A tryptophan on one helix of the target, a PIN domain-containing protein, marks a largely hydrophobic site bordered by glutamates and lysines. The starting design is a 63-residue minibinder that lays its first helix along this site, with its second helix beside the tryptophan.

Target sequence: MTDDIFLLDTNIISNSSKRRPHPKVSEWLMAQSRVAIPFAVMLEVETGIAEKHRSDPEKAEALWEWMDQLLDTEFEYPAPTPQVARLLAKLICCRPLTQLWLANPKADNKKPGQDLFIAATSIVYDMPIATLNARDFELIDGFFPLPGVYNPAFEVWAVARCKVAARADRTLAVKVA

Starting binder sequence: SKKEKRALRIRLLILFFRLAFAIAEYRRNKDNGDVDDEDEKEYQEELEEVIDEIAETFKKLKQ

Modelled complex:
Amino acid sequence: MTDDIFLLDTNIISNSSKRRPHPKVSEWLMAQSRVAIPFAVMLEVETGIAEKHRSDPEKAEALWEWMDQLLDTEFEYPAPTPQVARLLAKLICCRPLTQLWLANPKADNKKPGQDLFIAATSIVYDMPIATLNARDFELIDGFFPLPGVYNPAFEVWAVARCKVAARADRTLAVKVA
Amino acid sequence: SKKEKRALRIRLLILFFRLAFAIAEYRRNKDNGDVDDEDEKEYQEELEEVIDEIAETFKKLKQ
């Protein structure tokens, strides 16, 4: 049991919406007392409602009314503040991480830079990341230490939980001595 | 209970994302010319099912 507020990678929520979701992931998510929803995840949801509005305005307006009620609850919505923007810029300009920022034309329509945005938010807000695919976050952690990366499907910390207050300046890249 | 209402709110988040994913996938398939009349019908049925589940879940929240 942890009192951490997890920042949810998109695949945690998308897996839970599948016809046959991973049961450990679904159980873990339903057991959380509070979670944080990244801006990019909210953008995907709102884009879907806005697209529905083009074909069925009455249904989309009902969905927005329901979304407003959901937004007025205990979920956290960490904002893309100037501090997040400064850190994200440092991530973008880190050469080994450039591939995570640039569009991949063979990708399955994932938006470029989503992992970098989530990582910057995680660091600024001291929110460990929950994800089913820790590989890219492990790469980021090697340069900008993350406060944790947890995979609930395997019940493991791919990056150990480390609170921001226990680390030196988290807005600077780790320099290999 | 507070725990039950928390679970319903997480359920709503999941349902909204399920809606968004279905719409994005349909749009992608339509742009690629991969949507026939059966695909269109299945898409609309999936959307109505998800929207109905959102409405039902909010009713439970209001109890």

Every structure and change in binding described here is a computed prediction, not a measurement. Each candidate is compared with the parent sequence, the best design so far.

## Candidate 1: R9H+L19F

On the binder's first helix, R9 touches target L70, T73 and F75 and forms a salt bridge with E74, while L19 meets target L63. Predicted affinity is much higher, and both edits enter the parent sequence. H9 hydrogen-bonds to E74. F19 keeps L63 and extends to target G48, I49 and K52, while binder L47 largely loses K52. The ring probably covers surface that leucine cannot reach, though neither edit is tested alone.

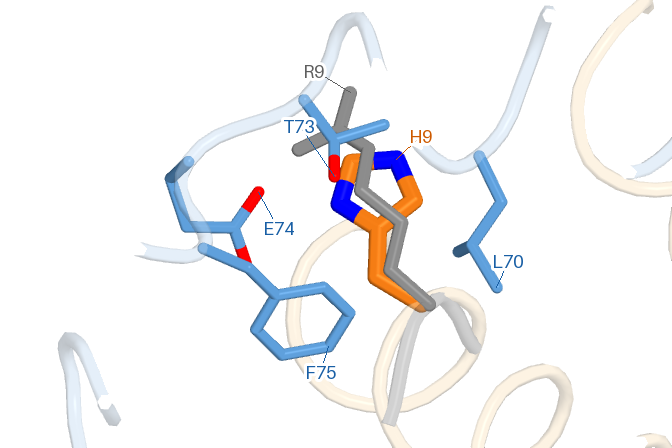
R9H beside target L70, T73, E74 and F75, with the old side chain gray, the new one orange and target residues blue. Here and below, any dashes link polar atoms that lie close in one sampled model; the text follows the consensus of the predictions, so the two can differ.

## Candidate 2: H9R+R28E

Binder H9 lies against target T73, E74 and F75, and binder R28 hydrogen-bonds to target N109. The pair is expected to reduce affinity and is dropped. R9 regains its salt bridge to E74, but E28 makes no lasting contact. Either the missing N109 bond or a poorer fit of arginine could be responsible.

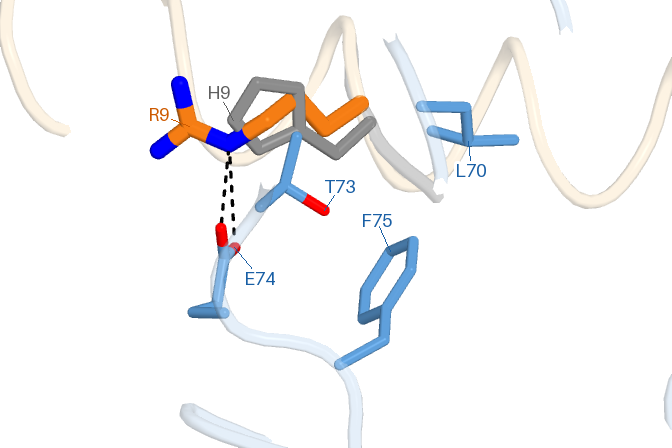
H9R near target L70, T73, E74 and F75.

## Candidate 3: I14F+F16W

Binder I14 touches target S16, S17 and L29. Binder F16 sits in a pocket of target V45, I49, L63, W66, M67 and L70. Predicted affinity is much lower, so the parent sequence stays. Both larger residues keep the same neighbours, but binder R18 loses target S17 and binder I51 loses W66. Despite new polar contacts from binder R6, the extra bulk may disturb how the helices settle.

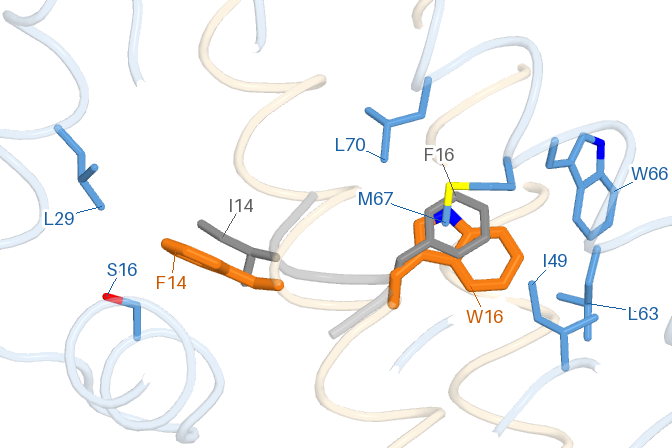
F16W and I14F among target S16, L29, I49, L63, W66, M67 and L70.

## Candidate 4: H9R+A55G

Binder H9 hydrogen-bonds to target E74, and A55, on the binder's second helix, rests against target W66. Affinity is predicted to be lower, and neither edit is kept. R9 pairs with E74, G55 only grazes W66, and binder I51 loses that contact. Binder F58 and K62 gain target L70 and Q69 respectively. Glycine removes a methyl group and tends to loosen helices, which may add to any cost of H9R.

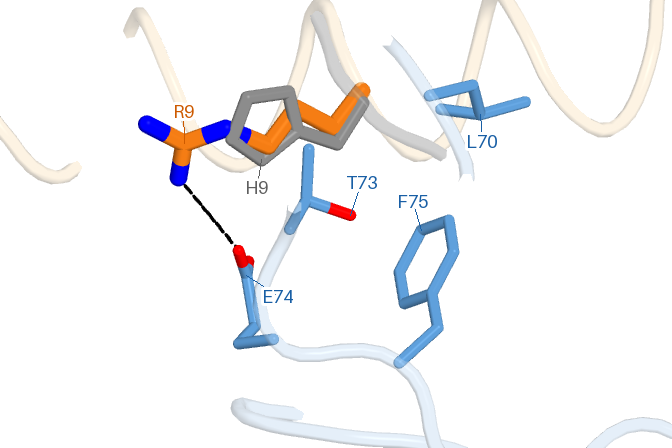
H9R with target L70, T73, E74 and F75.

## Candidate 5: L13V+A20L

Binder L13 reaches target I37 and F75, and binder A20 faces target V45. These edits are expected to reduce affinity sharply and are discarded. The binder cannot be placed reliably, so contacts offer no explanation. Valine may be too short at position 13, or leucine too large at position 20.

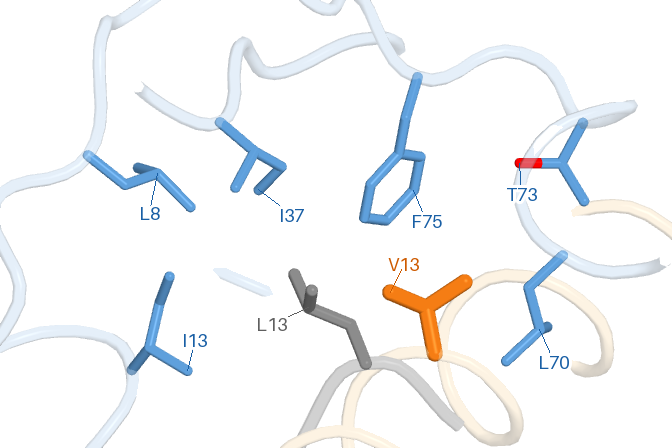
L13V with target L8, I13, I37, L70, T73 and F75.

## Candidate 6: L12E+L13V

Binder L12 touches target L70, while its neighbour L13 meets target I37 and F75. Predicted affinity is lower, leaving the parent sequence in place. The binder shifts: V13 loses I37, and binder H9 loses target T73 and F75. E12 hydrogen-bonds to target W66 but lies near the negative charge of target E74. Repulsion and a shorter side chain at position 13 are both plausible costs.

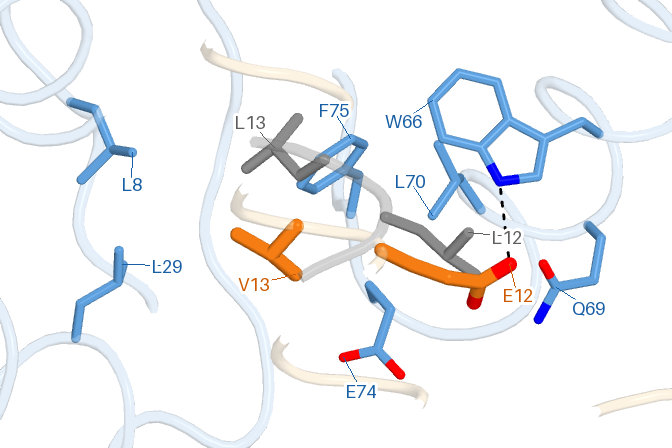
L13V and L12E near target W66, Q69, L70, E74 and F75.

## Candidate 7: F16I+A55I

Binder F16 spans the pocket from target V45 to W66, and binder A55 also touches W66. A large reduction in affinity is expected, and the pair is set aside. I55 still meets W66, but I16 retains only target V45, M67 and L70. Binder F17 also loses target T10 and S14. Isoleucine probably leaves part of the pocket empty.

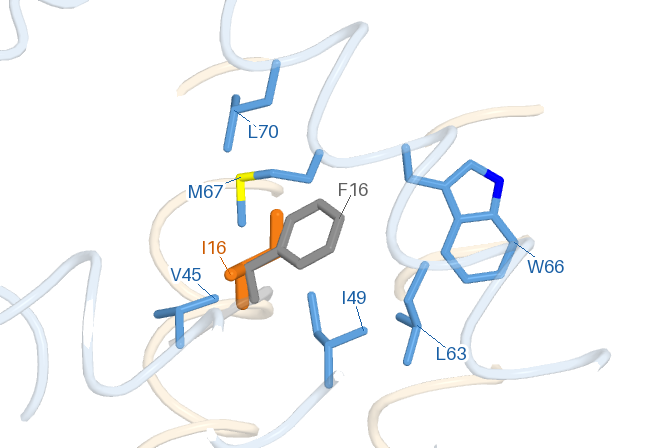
F16I among target V45, I49, L63, W66, M67 and L70.

## Candidate 8: F19A+R28L

Binder F19 covers target G48, I49, K52 and L63, and binder R28 bonds to target N109. With both replaced, predicted affinity is far lower, so the parent sequence stands. Neither new residue holds a contact, although binder L47 returns to K52. The loss is consistent with the F19 ring supplying useful packing, but R28L may contribute.

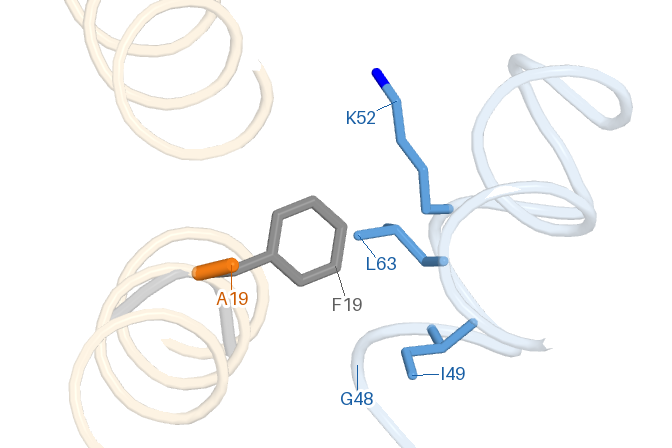
F19A beside target G48, I49, K52 and L63.

## Candidate 9: F16I+F21Y

Binder F16 occupies the hydrophobic pocket, whereas binder F21 only brushes target N109. The candidate has much lower predicted affinity and is dropped. I16 reaches just target V45 and M67, and Y21 has no stable partner. F16I now accompanies a large loss with different companion edits, which points to underfilling of the pocket.

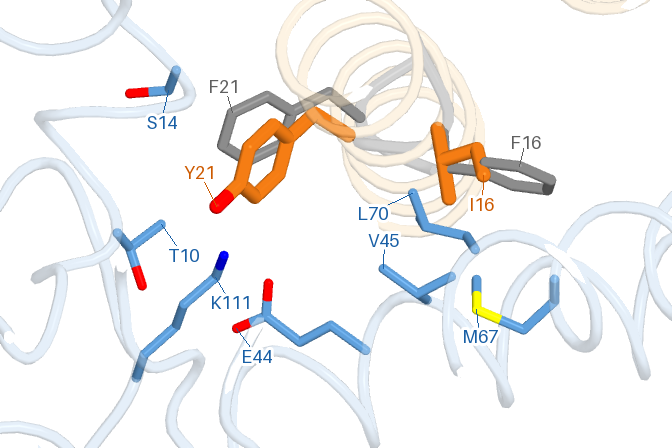
F16I and F21Y with target T10, S14, E44, V45, M67, L70 and K111.

## Candidate 10: L47A+E48T

On the binder's second helix, L47 and E48 make glancing contact with target K52 and K59 respectively. The edits are expected to reduce affinity and are not carried forward. Neither new residue engages the target. Such faint contacts explain little, though losing a negative charge near the lysines, or threonine's weaker helix preference, could matter.

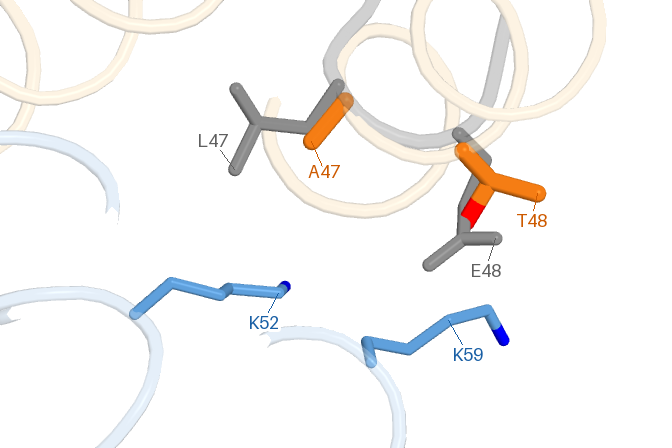
E48T and L47A near target K52 and K59.

## Candidate 11: I14H+A55Y

Binder I14 lies against target S16, S17 and L29, and binder A55 against target W66. Predicted affinity is much lower, and the parent sequence is retained. H14 touches target I13 and hydrogen-bonds to S16 but gives up S17 and L29, while Y55 stays on W66. The hydrogen bond may not repay the lost nonpolar contact, and tyrosine's bulk could also play a part.

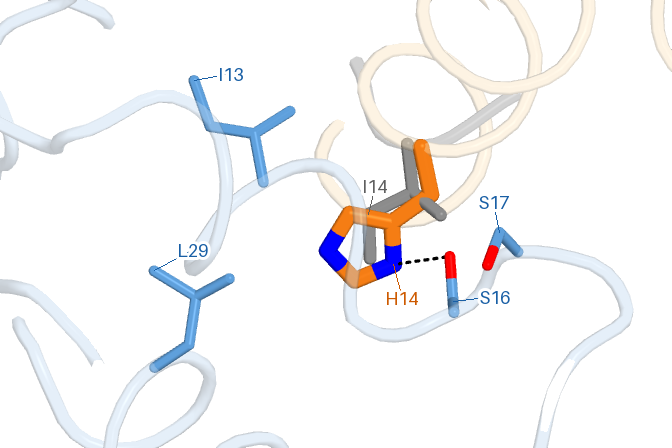
I14H beside target I13, S16, S17 and L29.

## Candidate 12: F17E+A55R

Binder F17 contacts target T10, I13, S14 and V41, and binder A55 contacts target W66. Predicted affinity is essentially unchanged, so the parent sequence stays. E17 keeps T10, I13 and S14 while approaching the like charge of target E44, and R55 lies against W66. This partly polar patch seems tolerant, unless the two edits offset each other.

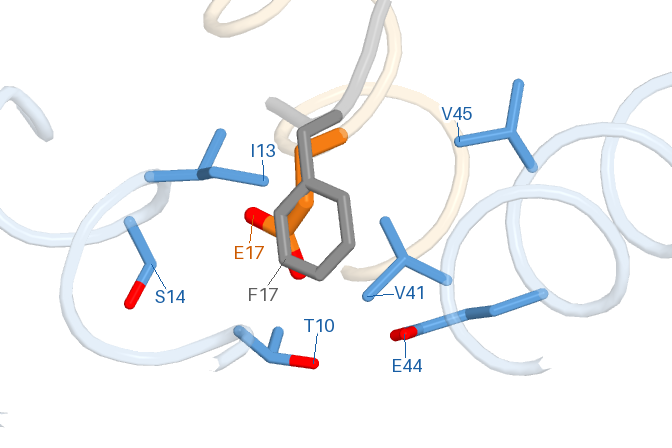
F17E among target T10, I13, S14, V41, E44 and V45.

## Candidate 13: L12W+F16H

Binder L12 touches target L70, at the edge of the pocket holding binder F16. Together the edits are expected to reduce affinity greatly, and both are dropped. W12 adds target W66 and Q69, but H16 keeps only target M67 and L70, and binder F17 loses target T10 and S14. A smaller, polar ring probably suits this nonpolar pocket poorly.

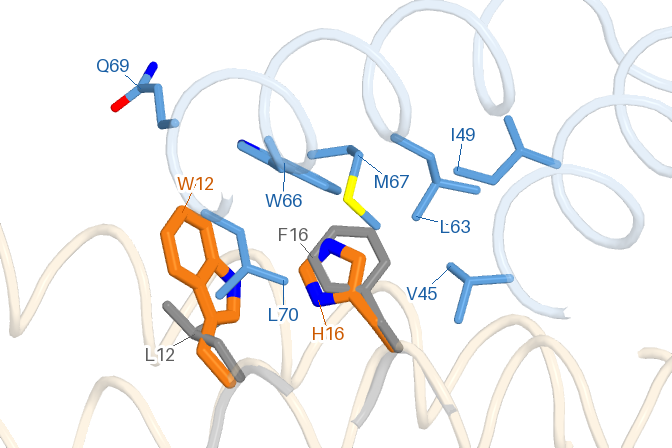
F16H and L12W with target V45, I49, L63, W66, M67, Q69 and L70.

## Candidate 14: L47F+F58Q

Binder L47 skims target K52, and binder F58 rests on target W66 and Q69. Predicted affinity is lower, and neither edit is adopted. F47 remains marginal. Q58 keeps W66 and hydrogen-bonds to Q69, and binder E48 gains a salt bridge to K52, but binder I51 loses W66. Poorer hydrophobic cover of the tryptophan may outweigh the polar gains.

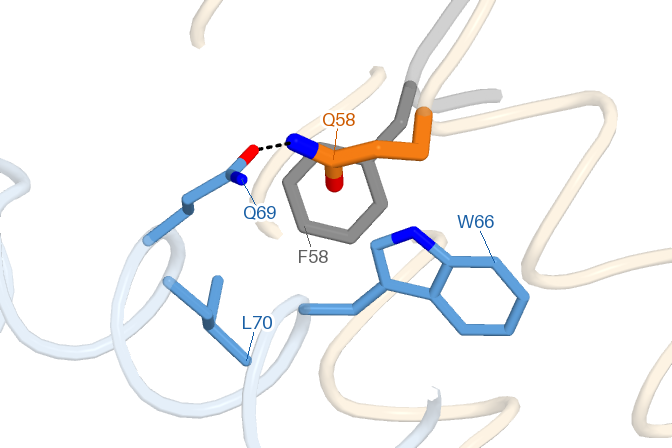
F58Q beside target W66, Q69 and L70.

## Candidate 15: L13F+F17Y

Binder L13 touches target I37 and F75, and binder F17 touches target T10, I13, S14 and V41. The pair is expected to enhance affinity, and both edits join the parent sequence. F13 adds target V41, M42, V45 and L70. Y17 keeps the old ring's partners, adds V45 and hydrogen-bonds to target E44. Fuller hydrophobic packing and a well-placed hydroxyl may both help.

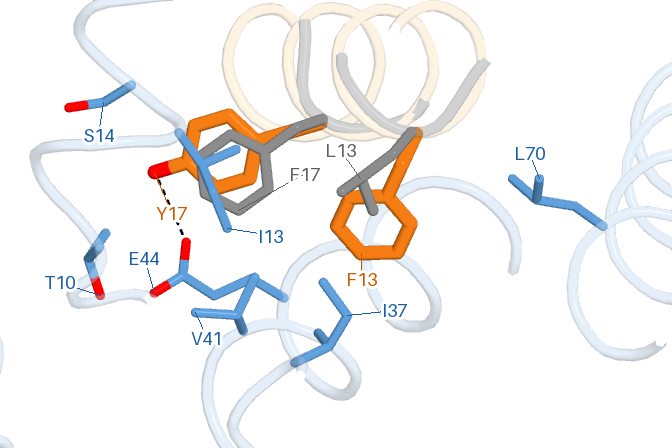
F17Y and L13F among target T10, I13, S14, I37, V41, E44 and L70.

## Candidate 16: H9R+D39K

Binder H9 now touches target L70, T73, E74 and F75, while binder D39 has no regular target partner. Affinity is predicted to be lower, so the pair is discarded. R9 keeps those neighbours and trades the E74 hydrogen bond for a salt bridge, and K39 stays off the interface. This suggests histidine fits better, although an indirect effect of the charge reversal remains possible.

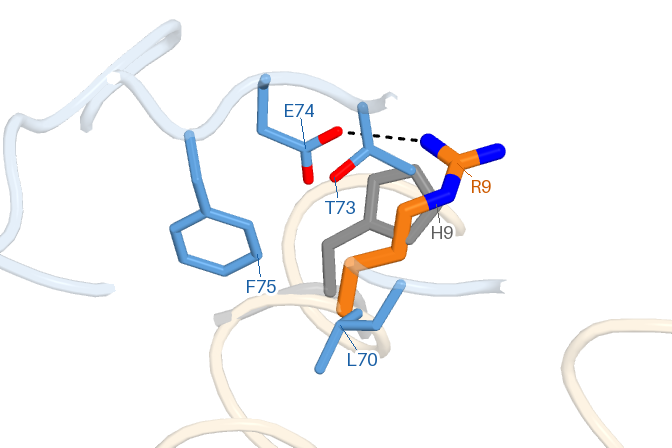
H9R against target L70, T73, E74 and F75.

## Candidate 17: H9R+Y17F

Binder H9 and Y17 hydrogen-bond to target E74 and E44 respectively. Restoring the starting residues is expected to reduce affinity, and the parent sequence holds. R9 again forms its salt bridge, while F17 touches E44 without a hydrogen bond. The hydroxyl may be useful, but H9R accompanies a loss wherever it appears and could account for this one.

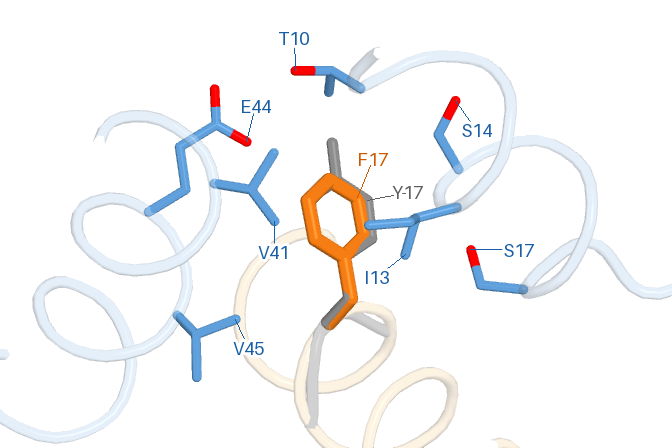
Y17F with target T10, I13, S14, S17, V41, E44 and V45.

## Candidate 18: L12I+K62N

Binder L12 meets target L70, and binder K62 lightly contacts target Q69. Predicted affinity is about the same, and the edits are not kept. I12 and N62 reproduce those contacts, though binder F13 loses target M42. A similar aliphatic residue apparently serves at position 12, and position 62 seems peripheral.

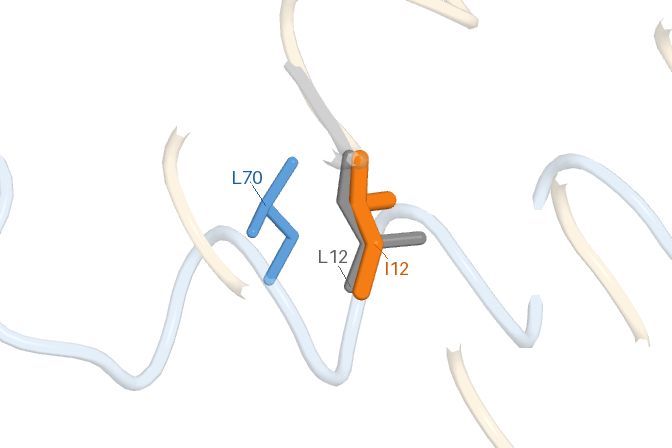
L12I beside target L70.

## Candidate 19: F58I+K62N

Binder F58 lies on target W66 and Q69, with binder K62 just reaching Q69. No appreciable change in affinity is expected, so the parent sequence remains. I58 keeps W66 but loses Q69, N62 stays marginal, and binder I54 gains target L63. Nonpolar cover of W66 may matter more here than an aromatic ring.

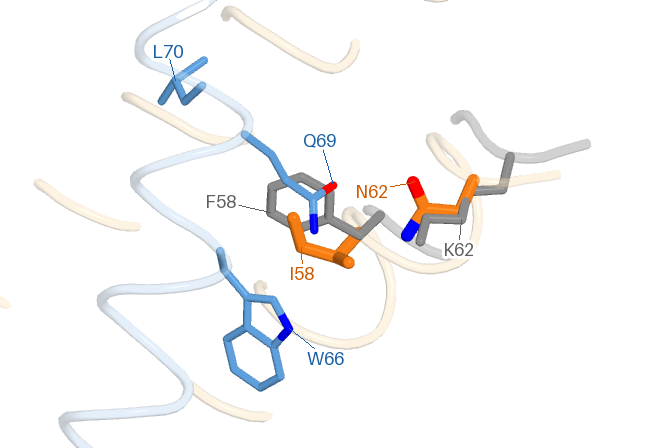
F58I and K62N near target W66, Q69 and L70.

## The resulting design

Candidate 15 is the best overall. It carries R9H+L13F+F17Y+L19F, with a confidently modelled interface and much higher predicted affinity than the starting design.

Final binder sequence: SKKEKRALHIRLFILFYRFAFAIAEYRRNKDNGDVDDEDEKEYQEELEEVIDEIAETFKKLKQ

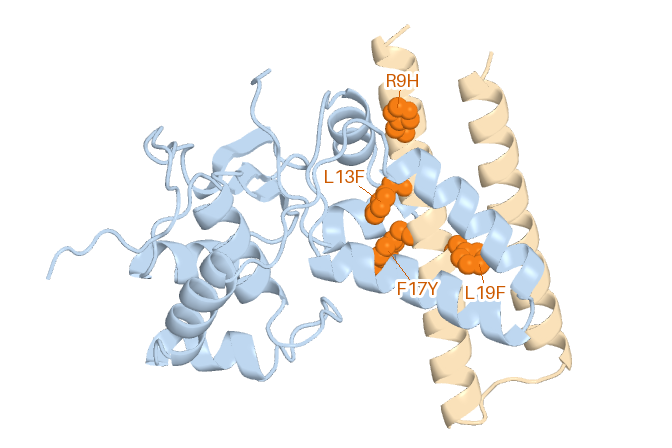
The whole final complex, with the target pale blue, the binder pale orange and side chains that differ from the start as orange spheres.

The predictions favor a first helix that presents aromatic side chains sized to the target's hydrophobic surface. Binder F16 fills the pocket beside target W66, F13 reaches from target I37 to L70, and F19 covers target I49, K52 and L63. At the polar margins, they favor binder H9 by target E74 and Y17 by target E44, although position 17 appears more tolerant. Because every edit comes paired with another, these individual assignments are inferences.

Around that core, the favored design keeps aliphatic residues at binder positions 12 and 14, alanine at 20, and a nonpolar residue at 58 over target W66. The predictions argue against isoleucine, histidine or tryptophan at binder position 16, shorter side chains at 13 or 19, rings at 14, and arginine at 9. Added hydrogen bonds or salt bridges do not appear to make up for lost hydrophobic fit on this target.